Researcher: The target is a CBS domain-containing protein from Pseudomonadota.

Target sequence: MPNRMIRDVIDGRPLVTGTPDMAVRAACRLMAEHRIGAVLVVDRKQRPAGIFTERDALNKVLAAGLDPDRTQLGEVMVADVHTISVDKPLSFALYLMSEGGFRHVPVVNGDGRPVGMVSARDALGQDILEVEREMRRQEEIEGSIGY

Starting binder: DVEIEKAVKLLIRYVAYLKRRIKIVENMLKEAKERGESEEIIKELEEEIKYLKSKLFHDYHLAKVLEAYDEPPPY

The two are predicted to dock like this:
Amino acid sequence: MPNRMIRDVIDGRPLVTGTPDMAVRAACRLMAEHRIGAVLVVDRKQRPAGIFTERDALNKVLAAGLDPDRTQLGEVMVADVHTISVDKPLSFALYLMSEGGFRHVPVVNGDGRPVGMVSARDALGQDILEVEREMRRQEEIEGSIGY
Amino acid sequence: DVEIEKAVKLLIRYVAYLKRRIKIVENMLKEAKERGESEEIIKELEEEIKYLKSKLFHDYHLAKVLEAYDEPPPY
């Protein structure tokens, strides 16, 4: 479904956030508990301040020899993040990810407050199955033509 | 990741198919206009082109994001 709306993609998901002073271990527990790859970091005004990902935990904390109980998200998060409106289609989020080279996009409402997050994984299931189905149909049509 | 690599290969093939299909339908639309086909037929072809282009935009960018999956992203 190429025009799935972001509001429908994130519907029913809890909004999982952290703060800049949250310990890395706590953020990792949130990611594990909710089976998500990133935690949105919000400031005191409830605005997106940054993103902390599984890859950041691996590269910036564990591989760097930092203590996840003593390292705060504000120290290791990616701070200058691009957001997307909940009223945009998922395809536009994919466009932003491809152009910017990132894998997660925080979703905001009209007030700029976070309401969710989208990732490329949101397209892997249903959209890939639809592509597989369509490609099989085209192969069957070509085979039935008999050439 | 094997599943990501498989998805990327599938999407690349599908993007190529979509590009070819768009050209075919665009030619059909051009010919339909030259023949003076009904407004309903013209609109149907225009909607198909719009649909295919929307699908191309979506799947092309999905492929690009997944191709970069093992690169260290900014976030």

Modeller: Every structure and binding outcome here comes from computed predictions of the interface, not from measurement.

Researcher: What is the expected effect of K55E+V65I, in the binder's second helix?

Modeller: It is expected to diminish binding. Lys55 lies against the target's Pro2, whereas Glu55 hydrogen-bonds to the backbone of target Met1, and binder Tyr51 loses Pro2. Ile65 adds target Leu94 to valine's contacts with Met97 and Ser98. Neither mutation can be blamed alone, and the starting design remains the incumbent.

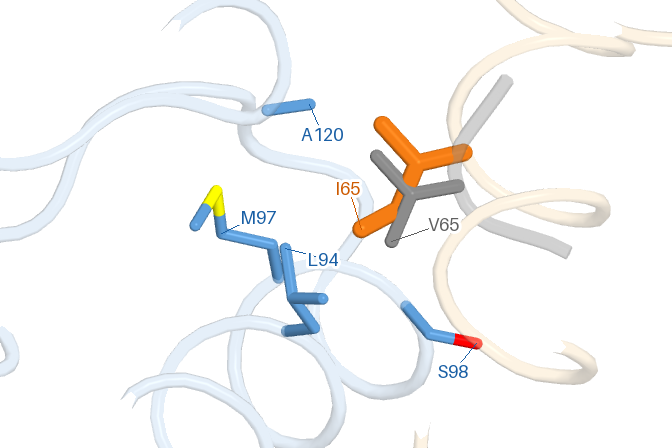
V65I beside target Leu94, Met97, Ser98 and Ala120, with the old side chain gray, the new one orange and target residues blue. Dashes in these pictures mark polar contacts in a single prediction; only those that persist from model to model count as bonds in the text.

Researcher: With S54T+F57V+Y69W, would the complex be more or less stable?

Modeller: Less stable, by prediction, with no reliable pose to inspect. In the incumbent's second helix, Ser54 hydrogen-bonds to target Asn3 and Phe57 covers target Ser91 and Tyr95. Tyr69, in the tail loop, binds target Arg103 and Arg121. Any of these substitutions could be responsible.

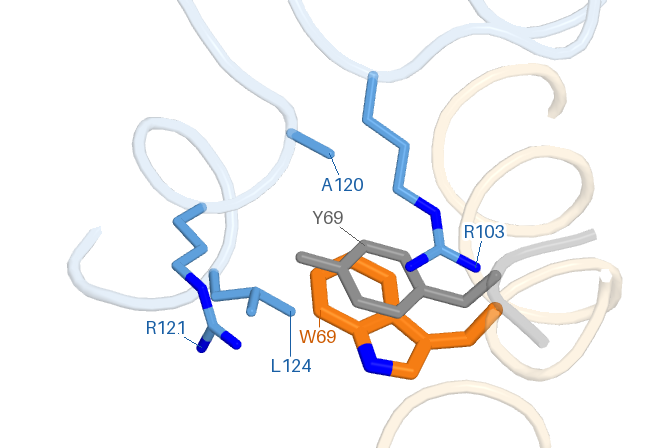
Y69W with target Arg103, Ala120, Arg121 and Leu124.

Researcher: If the first helix carried L10N, would binding get stronger?

Modeller: No, it is predicted to weaken. Leu10 nestles against target Val131, Glu132 and Met135, which asparagine only grazes, and binder His58 loses target Pro2. A polar amide probably suits this largely greasy patch poorly.

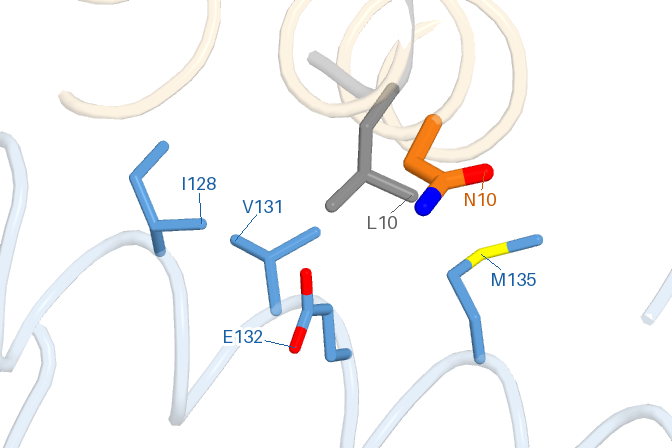
L10N with target Ile128, Val131, Glu132 and Met135.

Researcher: What should V65I+Y75Q do to binding?

Modeller: The prediction is weaker binding. Ile65 again reaches target Leu94. Tyr75, at the binder's tip, sits among target Ile51, Val78, Val81 and Phe102 and hydrogen-bonds to the backbones of His82 and Arg103. Glutamine merely brushes target Asn59 and Arg103. Losing the ring may be the cost, though the pair is not separated.

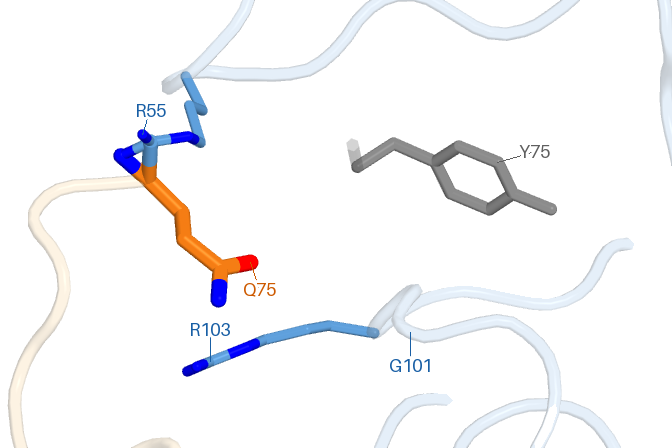
Y75Q near target Arg55, Gly101 and Arg103, with the old binder overlaid on the new pose.

Researcher: Would L10F+L62R make the complex more or less stable?

Modeller: Less stable, in the model. Phe10 keeps only target Glu132 of leucine's partners. In the second helix, Arg62 retains leucine's contacts with target Leu94 and Ala123 and forms a salt bridge to Asp127, but binder His58 loses its hydrogen bond to that aspartate. The new charge pair may simply displace existing interactions.

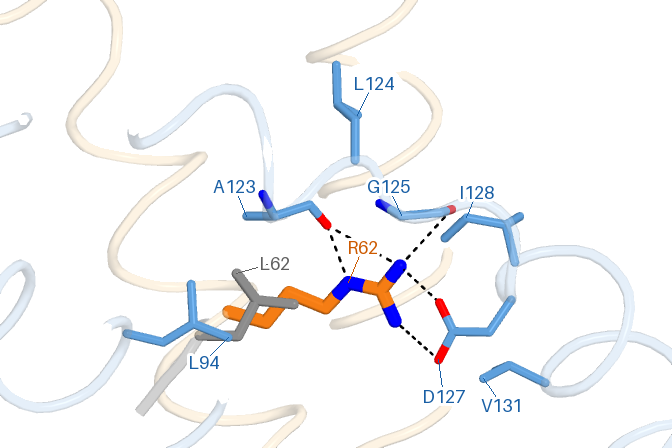
L62R amid target Leu94, Ala123, Leu124, Asp127 and Ile128.

Researcher: Would H61V+Y75K strengthen binding?

Modeller: No, it is predicted to weaken greatly, and no placement is trustworthy. His61, in the second helix, rests on target Leu94 and Tyr95 and hydrogen-bonds to Ser98. Valine cannot make that bond, and lysine would bring a charge to Tyr75's hydrophobic site. Either could matter.

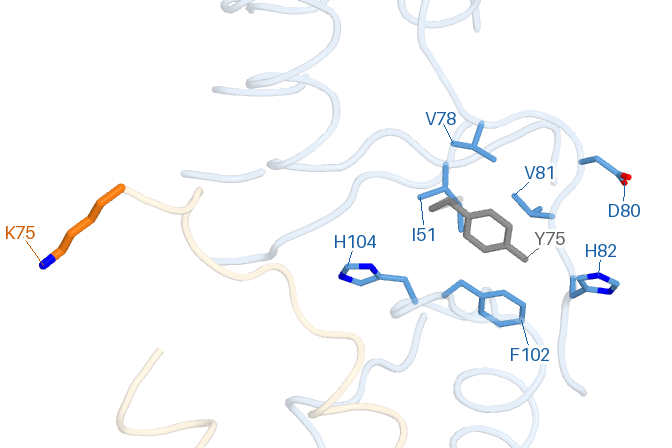
Y75K modelled on the earlier pose, near target Ile51, Val78, Val81, His82 and Phe102.

Researcher: What is the expected effect of Y14F+Y75F?

Modeller: Essentially none is expected, so the incumbent stays. In the first helix, Phe14 keeps tyrosine's contacts with target Val131, Glu134 and Met135, suggesting that the ring does the work. Phe75, however, makes no lasting contact with the target. The contacts do not explain why that costs so little.

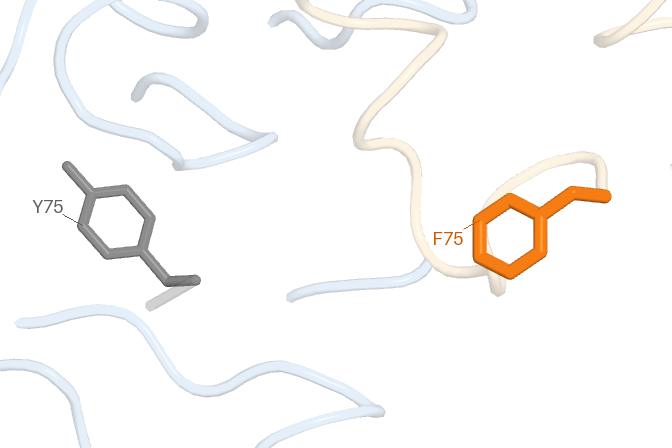
Y75F with the old binder overlaid on the new pose and no target residue close enough to draw.

Researcher: With S54H+V65I+Y69W, is the complex more or less stable?

Modeller: It is predicted to be more stable, and this becomes the incumbent. His54 keeps serine's hydrogen bond to target Asn3 and also leans on Asn3 and Pro89. Ile65 adds target Leu94. Trp69 keeps target Arg103 and trades the Arg121 hydrogen bond for contact with Ala120 and Leu124. Binder Tyr75 also gains backbone bonds to target His104. Larger side chains plausibly fill the interface better, but the credit is shared.

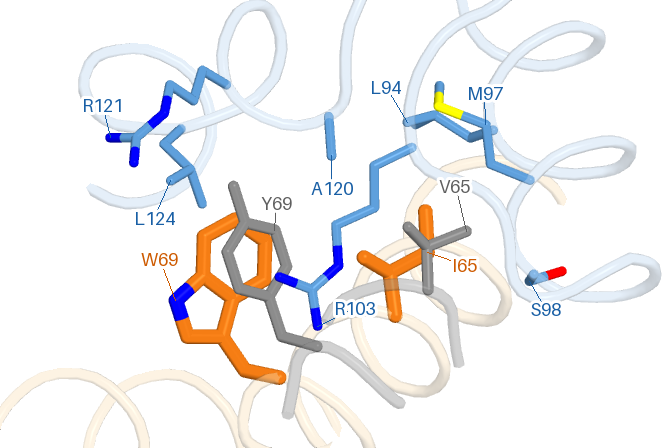
Y69W and V65I with target Leu94, Met97, Ser98, Arg103, Ala120 and Leu124.

Researcher: Would adding R13H+A68V make binding stronger?

Modeller: No, modelled binding is far weaker. In the first helix, His13 keeps target Met135 but loses arginine's salt bridge to Glu139. Val68, ending the second helix, keeps alanine's backbone bond to target Arg103, yet the tail lets go of target Arg55 and His104. Both the lost charge pair and the loosened tail may contribute.

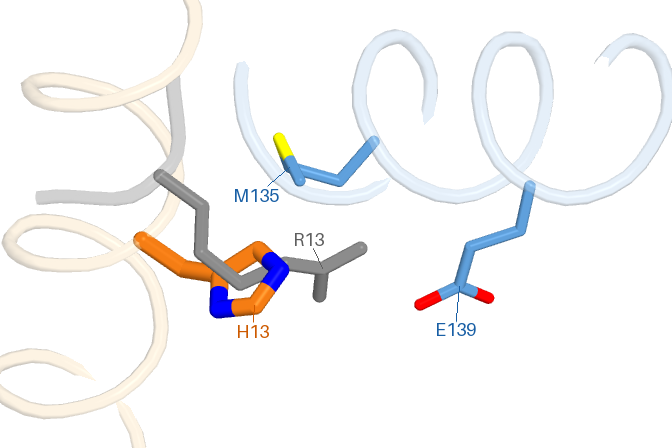
R13H with target Met135 and Glu139.

Researcher: What do you expect from K55E+K64P+E71N?

Modeller: Greatly diminished binding is predicted, without a dependable pose. In the incumbent, Lys55 has no stable partner, Lys64 forms a salt bridge with target Glu99, and the backbone of tail residue Glu71 bonds to target Arg103. Proline would remove that bridge and could kink the second helix, making it a suspect, though not an isolated one.

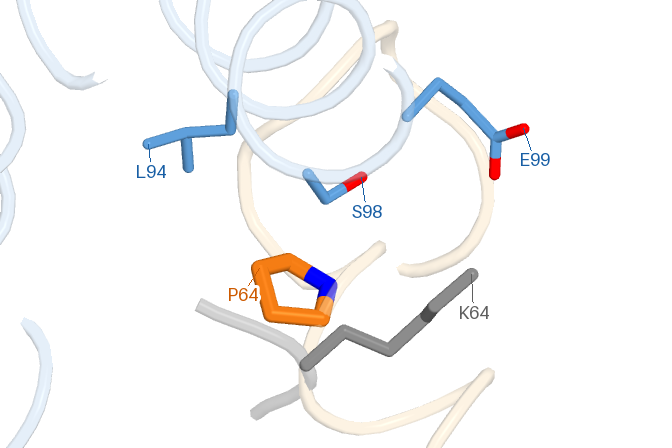
K64P modelled on the earlier pose, near target Leu94, Ser98 and Glu99.

Researcher: Would E71H alone leave the complex more or less stable?

Modeller: Less stable, as computed. His71 loses the backbone bond to target Arg103, and binder Tyr75 loses its bonds to target His82 and His104. The ring may shift how the tail lies.

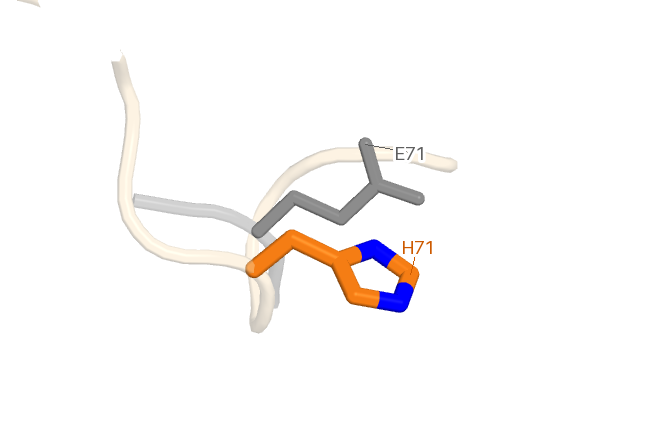
E71H, with no target residue near enough to draw.

Researcher: If the binder carried H58Q+P74A, would it bind more strongly?

Modeller: Yes, by prediction, and both mutations are carried forward. In the second helix, Gln58 preserves histidine's contacts with target Ser91 and Leu94 and its hydrogen bond to Asp127. In the tail, Ala74 exchanges proline's contact with target Phe102 for a backbone bond to Gly101. Alanine has the backbone NH that proline lacks, which may help, but neither mutation is tested alone. Binder Asp59 now lies close to target Asp127.

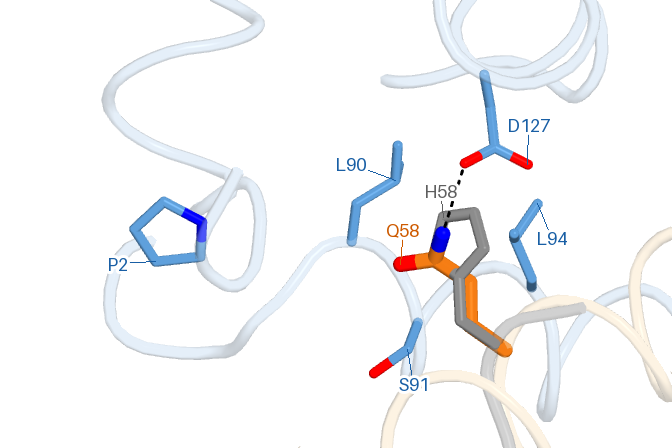
H58Q with target Pro2, Leu90, Ser91, Leu94 and Asp127.

Researcher: What is the expected effect of I65V+W69Y?

Modeller: It is expected to reduce binding. Val65 loses target Leu94, and Tyr69 keeps target Arg103 but loses Ala120. Restoring these smaller residues probably leaves less hydrophobic surface buried.

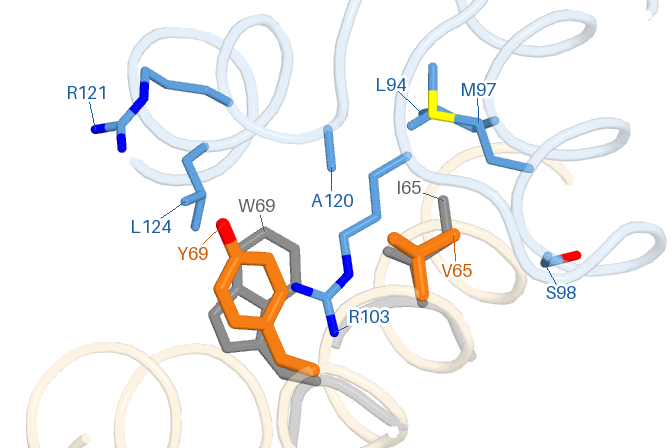
I65V and W69Y with target Leu94, Met97, Ser98, Arg103, Ala120 and Leu124.

Researcher: With D70Q+P73Q+Y75S in the tail, is the complex more or less stable?

Modeller: Far less stable in the prediction, with no credible docking arrangement. In the incumbent, Asp70 only skims target Arg103, Pro73 rests on target Arg55 and Arg103, and Tyr75 fills its hydrophobic site. Removing a rigid proline and an aromatic ring together may unmoor the tail.

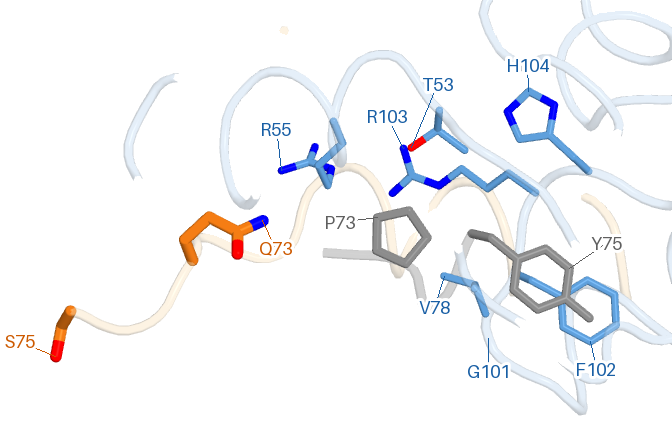
Y75S and P73Q modelled on the earlier pose, near target Arg55, Val78, Phe102, Arg103 and His104.

Researcher: Would D59N, in the second helix, strengthen binding?

Modeller: Yes, it is predicted to, and it joins the incumbent. Asp59 puts a negative charge near target Asp127, while neutral Asn59 only grazes target Val131. Binder Leu62 gains target Ile128, and binder Ala68 bonds to target Arg103 through its backbone. The likely benefit is relief of repulsion.

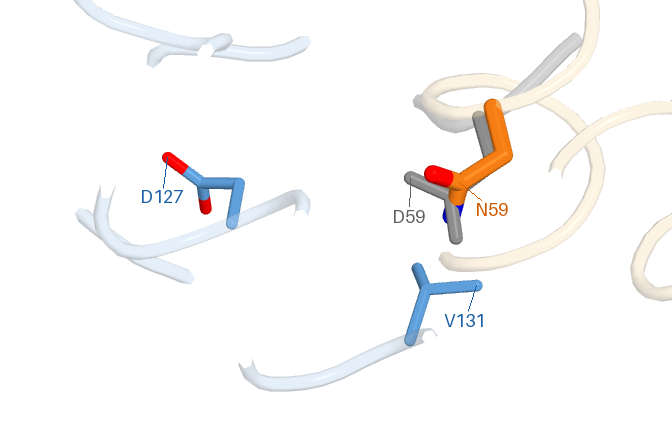
D59N with target Asp127 and Val131.

Researcher: What should I65V do by itself?

Modeller: It is expected to diminish binding. Valine keeps target Met97 and Ser98 but falls short of Leu94. Isoleucine's extra carbon thus appears useful here, even though the variants containing it in rounds 1 and 4 fare worse.

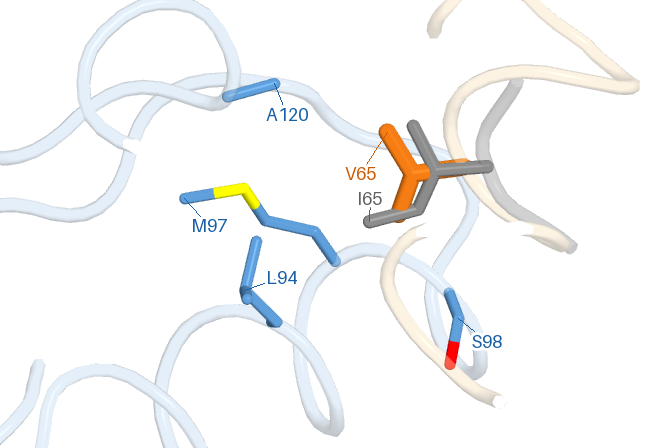
I65V with target Leu94, Met97, Ser98 and Ala120.

Researcher: Would E71Q make the complex more or less stable?

Modeller: About equally stable, by prediction, so Glu71 stays. Glutamine preserves the backbone bond to target Arg103. Given the histidine result, shape seems to matter more than charge here.

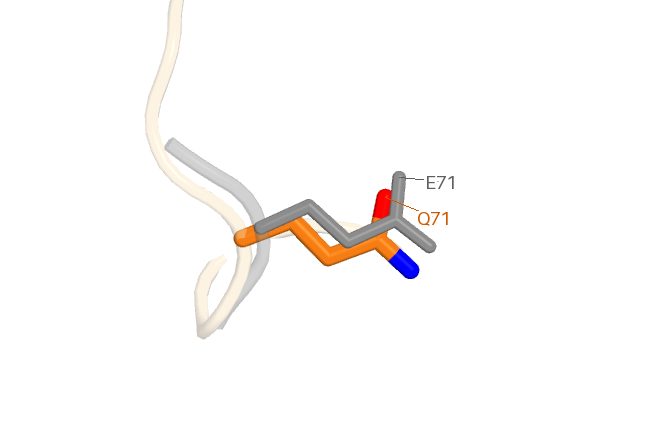
E71Q, with no target residue within drawing range.

Researcher: Would K55G make binding stronger?

Modeller: No, predicted binding stays about the same, and Lys55 is retained. In this incumbent it forms a salt bridge with target Glu130. Glycine gives that up, while binder Tyr51 gains a bond to the backbone of target Met1. The bridge is either worth little or compensated for.

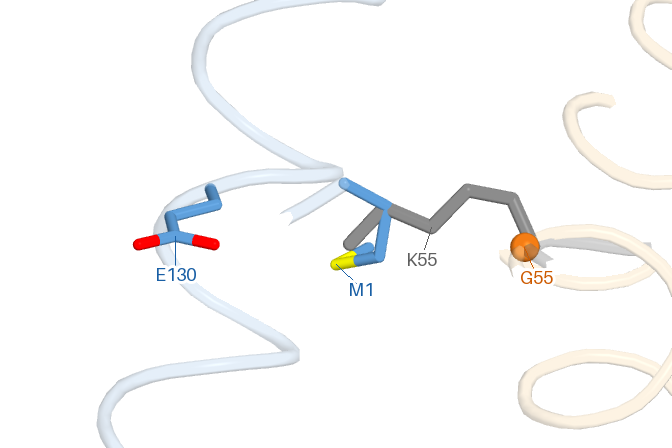
K55G with target Met1 and Glu130.

Researcher: What is the expected effect of L10V+A68S+P73L?

Modeller: Binding is expected to fall sharply. Val10 loses target Met135, and both Ser68 and binder Glu71 lose their backbone bonds to target Arg103. Leu73 keeps proline's contacts with target Arg55 and Arg103. Thinner packing and a looser tail could both contribute.

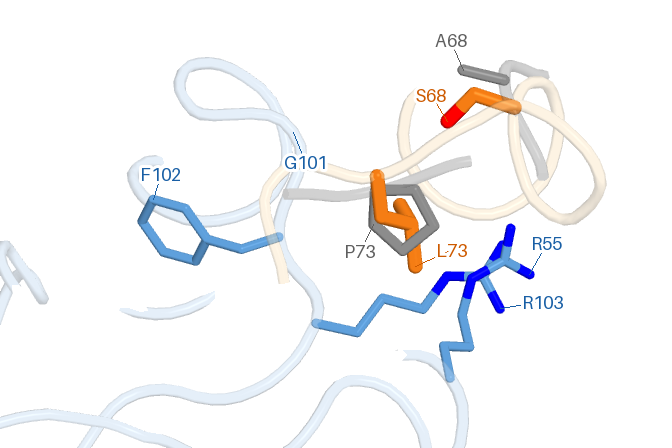
P73L and A68S with target Arg55, Gly101, Phe102 and Arg103.

Researcher: Which design is best overall?

Modeller: The incumbent from round 15, carrying S54H+H58Q+D59N+V65I+Y69W+P74A. It has a confident modelled interface and is predicted to bind far better than the start.

Final binder: DVEIEKAVKLLIRYVAYLKRRIKIVENMLKEAKERGESEEIIKELEEEIKYLKHKLFQNYHLAKILEAWDEPPAY

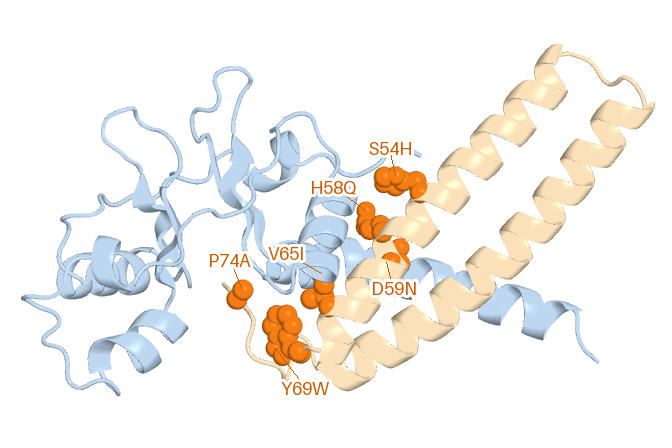
The whole final complex, with the target pale blue, the binder pale orange and side chains that differ from the start as orange spheres.

Researcher: What does this target want from a binder?

Modeller: The predictions favor hydrophobic packing from both helices. In the binder's first helix, that means Leu10 and an aromatic ring at 14 against target Val131 and Met135, with Arg13 facing target Glu139. In the second, Phe57, His61, Leu62 and Ile65 cover the surface around target Leu94 and Tyr95, while His54 and Gln58 supply hydrogen bonds. The clearest individual preferences are leucine over asparagine at 10, isoleucine over valine at 65, and neutral asparagine at 59 near target Asp127.

In the tail, they favor backbone bonds to target Gly101, Arg103 and His104, with Trp69, Pro73, Ala74 and an aromatic residue at 75, although that evidence comes from combined mutations. Position 55 tolerates glycine, and 71 accepts glutamine.

They argue against negative charge at 59 and histidine at 71. Less certainly, they disfavor proline within the second helix, arginine at 62, replacing Ala68, and non-aromatic polar residues at 75.